User: An arginine on a loop flanks an isoleucine-rich strand at this site on RnhA, from the salmon louse Lepeophtheirus salmonis.

The target sequence is MGFLRSSDNYVKVYTDGSRKPPRSGGIGVFFGQCNINNVSERAQEPVESSHCAEVQAATKAIKVLKRHHETNVNLFTDSDVLNENRTNAGNHRWWNEYNAAKSDLGKVIMISI

The starting 86-residue minibinder is NDEEEDKKKLKVILDDKKGNEVLVDANLGEVEAIHKVWDDPNALAKVLGLPPIEDDEDDDLEPIEKLAKLKKKLSKEEKEAAKKRR

The predicted pose of the binder on its target:
């Protein structure tokens, strides 16, 4: 029940965020089949867009991996999170939390699928 | 066609331990290659279809910092060339 990995031993993680109007949402983080660290939980409110939830899911993934001393990460998202201005006022808090969580982690490759 | 899906460019952000980030377009095969050559900025440029980084004076820069600097330089040069056309 270990983490999924690429050929160069990067950890693979899949994240998903969803919005449930008016203010709610959920996050999912998938590290592999039957991995005890897999996450399915409510997103932190307010969830004003699905992009907000997607960033929160990425942050959760990073925090889990950091606790497990995993330093090299492929993070797969099904969102256009990579097209959003990271300093956009609506997403500024959540990207700040992502960047703080990512600090001291090794290499993160975020891939929009 | 699965082979065409494997060659589609995806939006990819490369983040390093210092907090540097670079947005690139890469297919999944290129992502695999990036993993293998992460510490070699010229190999990274080659995988991504960029010209080599010939002026490697600053050993303190992370590989993706050099890549980001290259991309910024190329964008500036393209703008200057467009302004000088006759």

How do they fit together?

Advisor: All structures and binding outcomes here are computational predictions, with no experimental measurements behind them. The binder's first strand pairs with the target's strand, making backbone hydrogen bonds from K11, I13 and D15 to target S112, M110 and V108. Binder E21 forms a salt bridge with that arginine, R86, while the binder's second helix meets target S7, D8, Y10, N74 and I109.

User: Binder I34, in the second helix, only grazes target I109. Could I34W boost affinity?

Advisor: No, it is predicted to weaken binding sharply. No reliable bound arrangement emerges, so contacts cannot explain the loss, though tryptophan may be too bulky here.

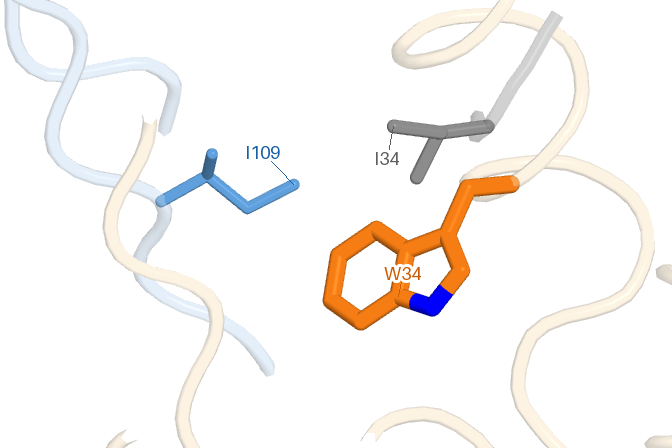
Binder I34W beside target I109, with the old side chain gray, the new one orange and target residues blue. Each close-up shows one of several predicted models, with close polar atoms joined by dashes; the description keeps to bonds found in a majority of the models.

User: In the same helix, binder E32 hydrogen-bonds to target S7. Is binding lost with E32F?

Advisor: Yes, predicted binding declines steeply, and the candidate cannot be placed on the target with confidence. Phenylalanine cannot make that hydrogen bond and probably suits the polar loop poorly.

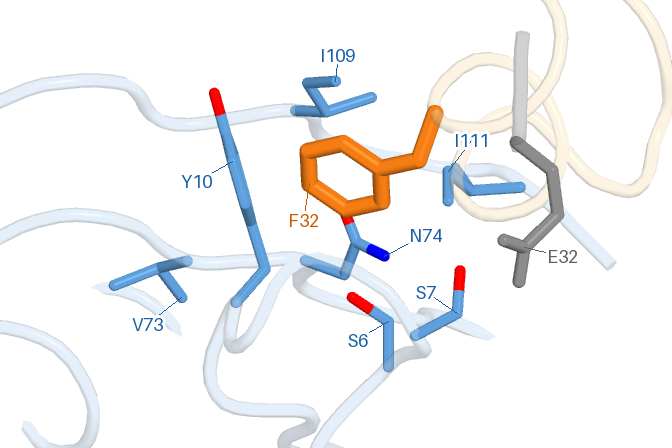
Binder E32F overlaid on the earlier pose, near target S6, S7, Y10 and N74.

User: Binder H35, a turn along, rests against target D8, Y10, N74 and I109 and hydrogen-bonds to N74. Is the H35E candidate worse at binding than the starting design?

Advisor: No, it is predicted to be far better and becomes the current lead. Glutamate keeps the N74 bond, adds one to target S6 and still lies against D8 and Y10. Linking both polar partners plausibly outweighs sitting near the negative charge of D8.

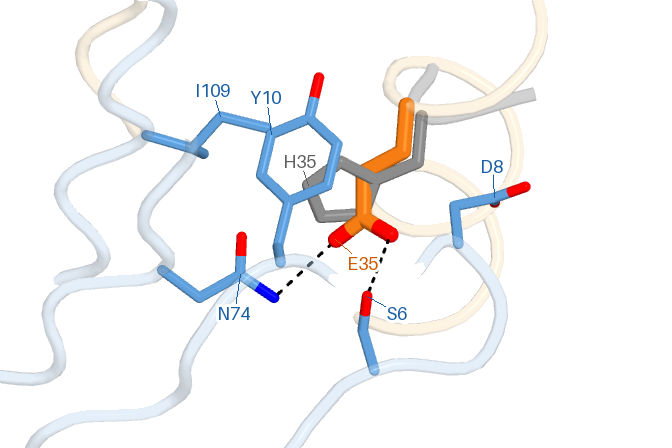
Binder H35E among target S6, D8, Y10, N74 and I109.

User: With binder E35 now bonded to target S6 and N74, does E35F make a better or a worse binder?

Advisor: A much worse binder is predicted, with no dependable pose. The likely reason is that a nonpolar ring can supply neither hydrogen bond. E35 stays.

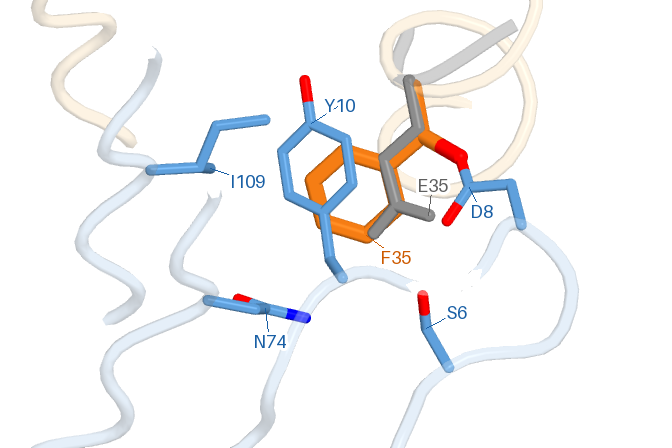
Binder E35F with target S6, D8, Y10, N74 and I109.

User: Binder L10, in the first strand, leans on target I111. What consequence does L10R have for binding?

Advisor: Essentially none is predicted, so the current lead keeps leucine. Arginine only brushes target I111, S112 and I113, suggesting that close packing here is dispensable.

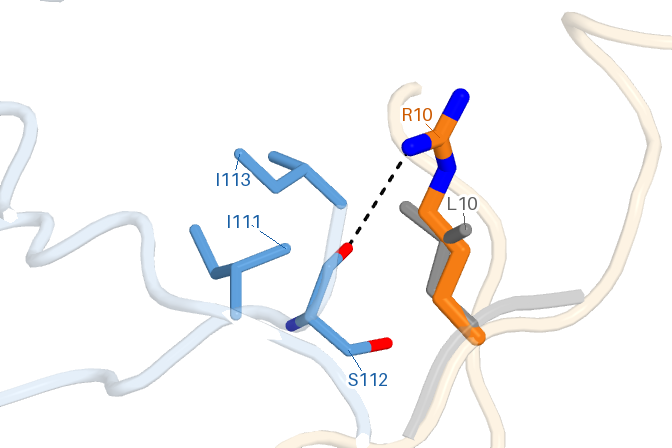
Binder L10R alongside target I111, S112 and I113.

User: Binder W38, in a loop, lies against target K107 and I109. Could W38F boost affinity?

Advisor: No, binding is expected to stay level, and W38 remains. Phenylalanine covers the same residues, while binder V31 shifts from target I109 to I111. The smaller ring appears sufficient.

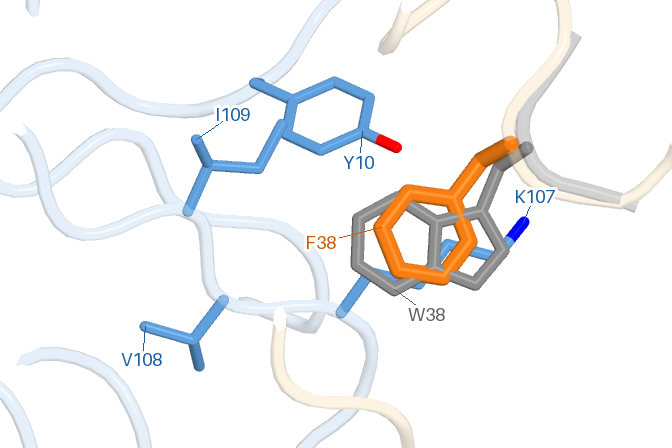
Binder W38F near target Y10, K107, V108 and I109.

User: Binder L28, in the second helix, skims target F76 and I111. Is binding lost with L28F?

Advisor: No, it is predicted to be preserved. The ring just reaches target F76 and I113, and binder K17 gains a backbone hydrogen bond with target D104. The added bulk seems to bury little, and L28 stays.

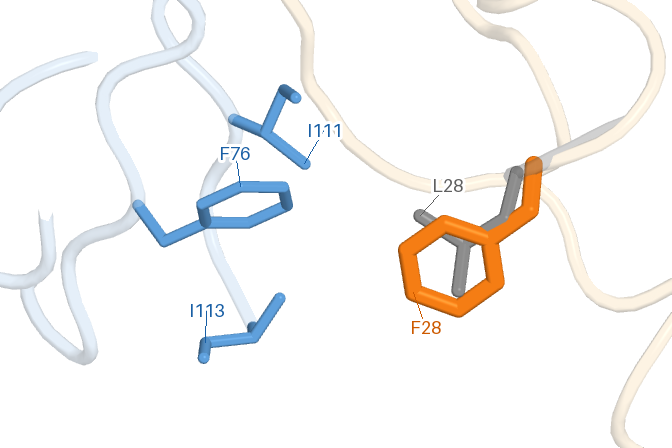
Binder L28F facing target F76, I111 and I113.

User: Binder D15, in the first strand, forms a salt bridge with target R86 in the current lead and touches K102 and V108. Binder K17, in a loop, bonds to the backbone of target G106, and second-strand L23 grazes target N83. Is a candidate with D15S, K17I and L23Y worse at binding?

Advisor: No, it is predicted to be better, and all three substitutions enter the current lead. S15 hydrogen-bonds to target K102, I17 rests on target D104 and L105, and Y23 hydrogen-bonds to target R86. The backbone bonds persist, and binder E21 gains a salt bridge with target K102, although binder D39 loses one with target K107. Broader contact may explain the gain, but no single substitution can take the credit.

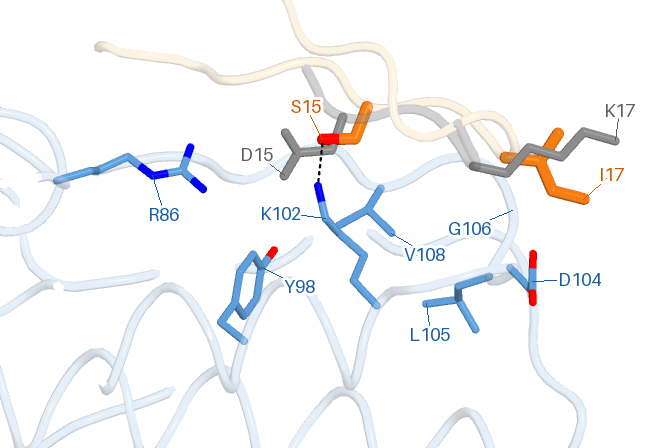
Binder D15S and K17I with target R86, K102, D104, L105, G106 and V108.

User: Binder K8 sits in a loop without lasting target contact. Does K8R make a better or a worse binder?

Advisor: Neither; predicted binding stays comparable, and K8 is kept. Arginine also finds no steady partner, which probably explains the tie.

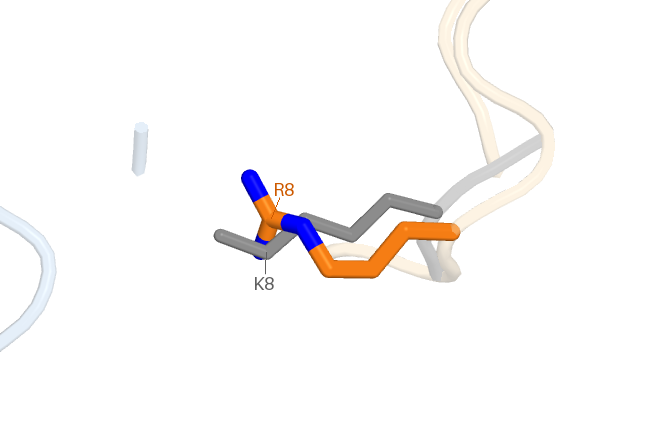
Binder K8R, with no target residue near enough to draw.

User: Binder I13 touches target L82 and M110, I17 touches target D104 and L105, and Y23 bonds to target R86. What do I13N, I17K and Y23Q together do to binding?

Advisor: Predicted binding is about unchanged, so the current lead stands. Those side-chain contacts largely vanish, but the backbone bonds to target M110 and G106 survive. Binder S15 trades its packing for another hydrogen bond to the backbone of target V108. Backbone pairing may be doing much of the work here.

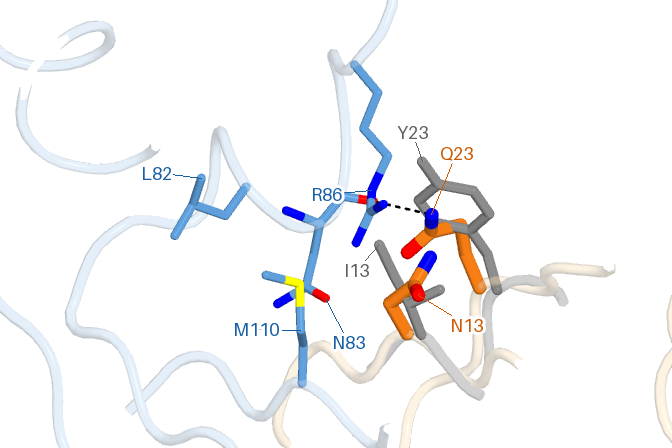
Binder I13N and Y23Q near target L82, N83, R86 and M110.

User: Binder L14, in the first strand, sits on target I109. Binder L28 skims target F76 and I111, and E32 bonds to target S7, close to D8. Could L14I, L28I and E32Y boost affinity?

Advisor: No, they are predicted to reduce binding and are dropped. I28 now presses on target F76 and Y32 on target S6, but I14 leaves target I109 and only grazes V108. Binder positions 32 and 36 both lose their bonds to S7. Either the lost packing or the lost bonds could be responsible.

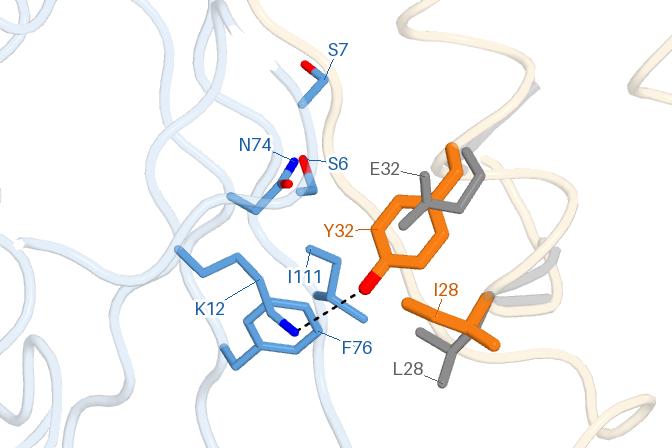
Binder E32Y and L28I with target S6, S7, N74, F76 and I111.

User: Binder K11 lies against target L82 and N83, I13 against target L82 and M110, and Y23 bonds to target R86. Is binding lost with K11R, I13N and Y23Q?

Advisor: No, it is expected to be preserved, leaving the current lead in place. R11 hydrogen-bonds to target N83, Q23 bonds to the backbone of target L82, and both R11 and N13 touch L82. Strand pairing holds, which may be why polar replacements are tolerated.

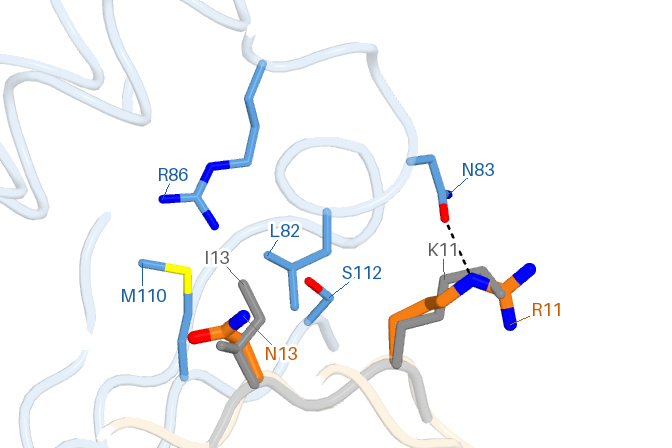
Binder K11R and I13N beside target L82, N83, R86, M110 and S112.

User: Is K11R alone, replacing the binder lysine against target L82 and N83, worse at binding than the current lead?

Advisor: No, they are predicted to be comparable, and K11 stays. Arginine retains the L82 contact and the backbone bond to target S112. Its new hydrogen bond to N83 may simply replace one with water.

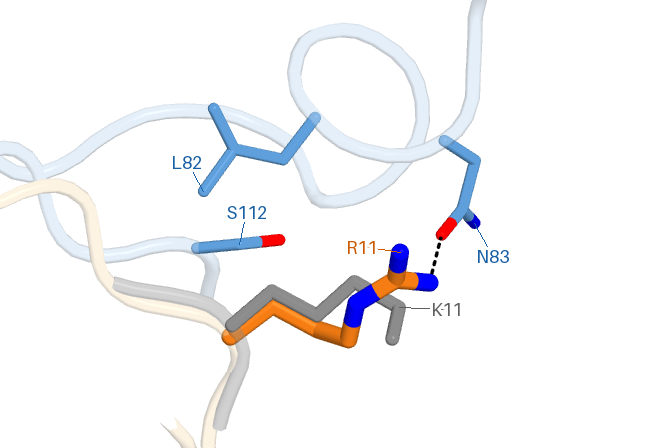
Binder K11R next to target L82, N83 and S112.

User: Binder W38 still covers target K107 and I109. Does W38F make the current lead a better or a worse binder?

Advisor: Neither; computed binding is again comparable, and W38 remains. Phenylalanine keeps both contacts. Binder D39 regains its salt bridge with target K107, perhaps offsetting the loss of the Y23 bond to target R86 and the E35 contact with target I109.

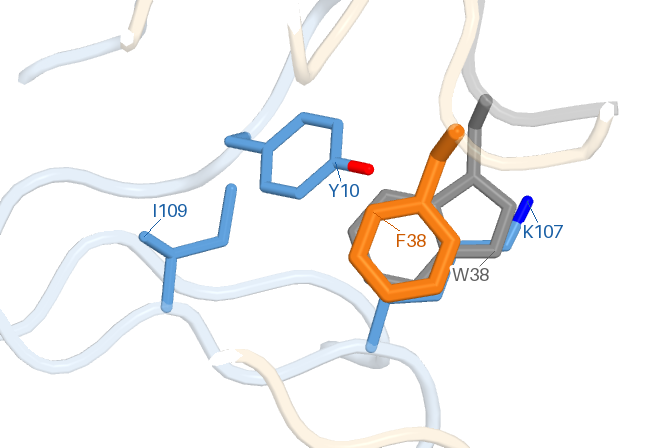
Binder W38F with target Y10, K107 and I109.

User: Binder L44, in the third helix, has no persistent target contact. What consequence does L44M have?

Advisor: Modelled binding is essentially unchanged, presumably because methionine also stays off the interface. L44 is retained.

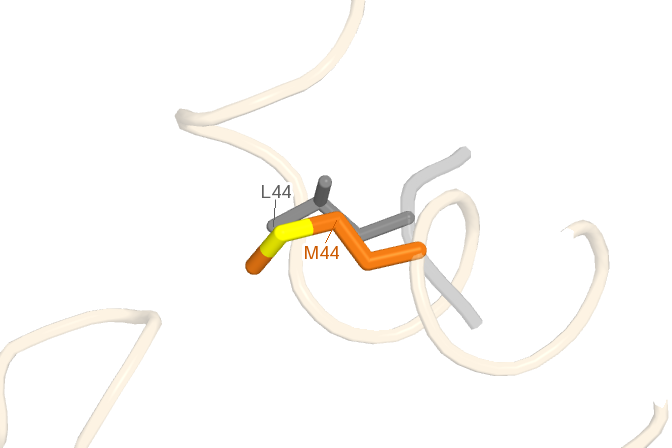
Binder L44M, with no target residue within drawing range.

User: Binder L10 touches target I111 and I113, and K11 touches target L82 and N83. Binder K36, in the second helix, bonds to target S7 and forms a salt bridge with D8. Could L10Y, K11L and K36Y boost affinity?

Advisor: No, they are expected to reduce binding greatly and are discarded. The candidate has no trustworthy bound structure. Removing the positive charge beside target D8 is one possible cause, but the substitutions cannot be separated.

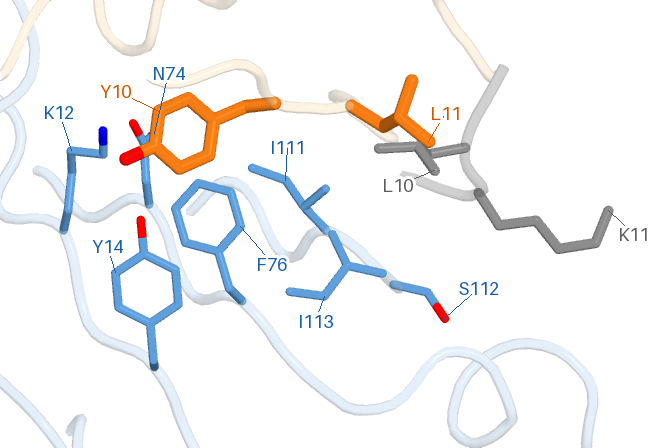
Binder K11L and L10Y overlaid on the earlier pose, near target F76, I111, S112 and I113.

User: Binder L10 and K36 hold those same contacts, while E35 bonds to target S6 and N74 and touches D8, Y10 and I109. Is binding lost with L10V, E35D and K36E?

Advisor: Yes, predicted binding declines heavily, so none is kept. V10 still meets the target strand, and D35 keeps both hydrogen bonds but packs only against Y10. E36 has no stable partner. The shorter reach at 35 and the charge reversal near target D8 are plausible causes, though neither is isolated.

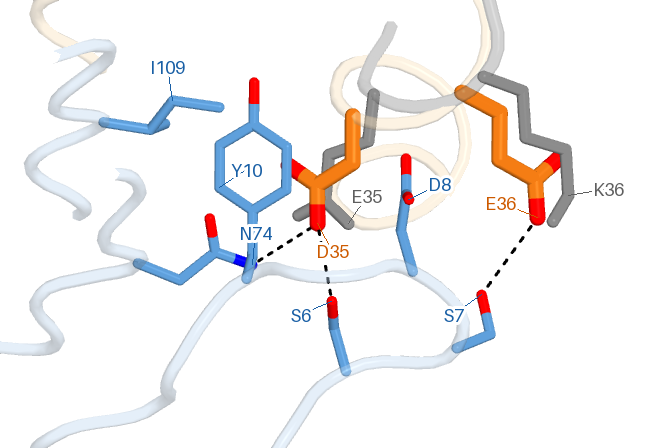
Binder E35D and K36E among target S6, S7, D8, Y10, N74 and I109.

User: Binder E35 bonds to target S6 and N74 but sits near the like charge of D8. Is the E35R candidate worse at binding than the current lead?

Advisor: Yes, it is predicted to be worse, and E35 stays. Arginine forms a salt bridge with D8 and keeps the N74 bond, but loses S6. Binder K36 also loses its links to target S7 and D8, so the new charge pair seems to displace more than it adds.

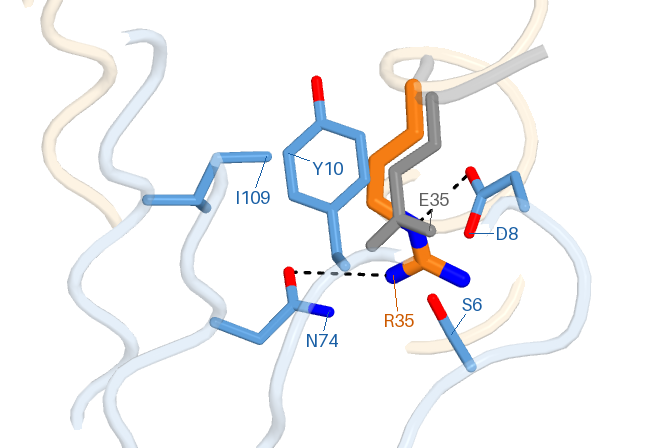
Binder E35R facing target S6, D8, Y10, N74 and I109.

User: Binder E21, in the second strand, forms salt bridges with target R86 and K102. Does E21S make a better or a worse binder?

Advisor: Neither; predicted binding stays comparable, and E21 remains. Serine only brushes K102, and binder S15 also loses its bond to that lysine. These interactions may be worth little because water competes for them.

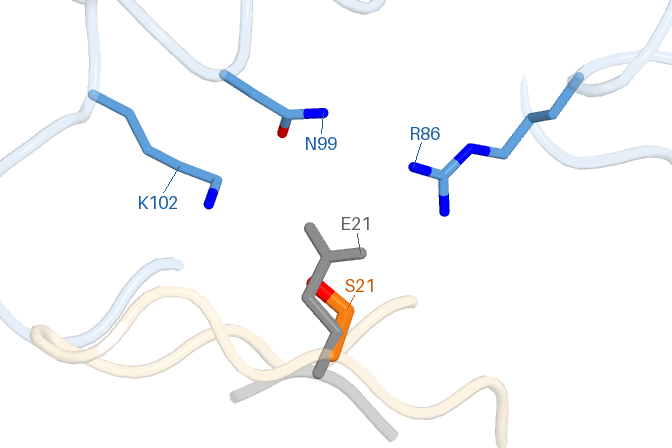
Binder E21S near target R86, N99 and K102.

User: Which design is best overall, and what does this target want from a binder?

Advisor: The best carries H35E, D15S, K17I and L23Y, and is predicted to bind far better than the start, with a confidently modelled interface.

Its sequence is NDEEEDKKKLKVILSDIKGNEVYVDANLGEVEAIEKVWDDPNALAKVLGLPPIEDDEDDDLEPIEKLAKLKKKLSKEEKEAAKKRR

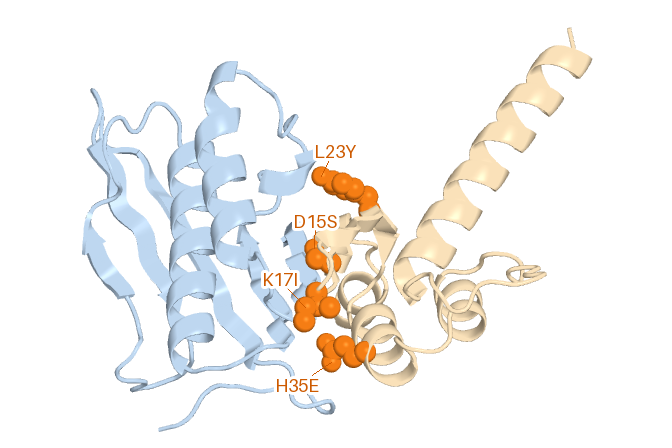
The whole final complex, with the target pale blue, the binder pale orange and side chains that differ from the start as orange spheres.

The predictions favor backbone pairing from binder positions 11, 13, 15 and 17 to the target stretch from G106 to S112, with hydrophobic V12, L14 and V31 covering target I109 and I111. Either tryptophan or phenylalanine serves at binder position 38. Binder S15, I17 and Y23 are favored as a group, although positions 10, 11, 13, 17, 21 and 23 all tolerate certain polar replacements.

The second helix appears more selective. The predictions favor glutamate at binder position 35, reaching target S6 and N74, over histidine, arginine or phenylalanine. They also favor a hydrogen-bonding side chain at 32 for target S7 and, less certainly, lysine at 36 opposite target D8. They disfavor tryptophan at binder position 34, aromatic rings at 32 or 35, and combinations that remove the positive charge at 36.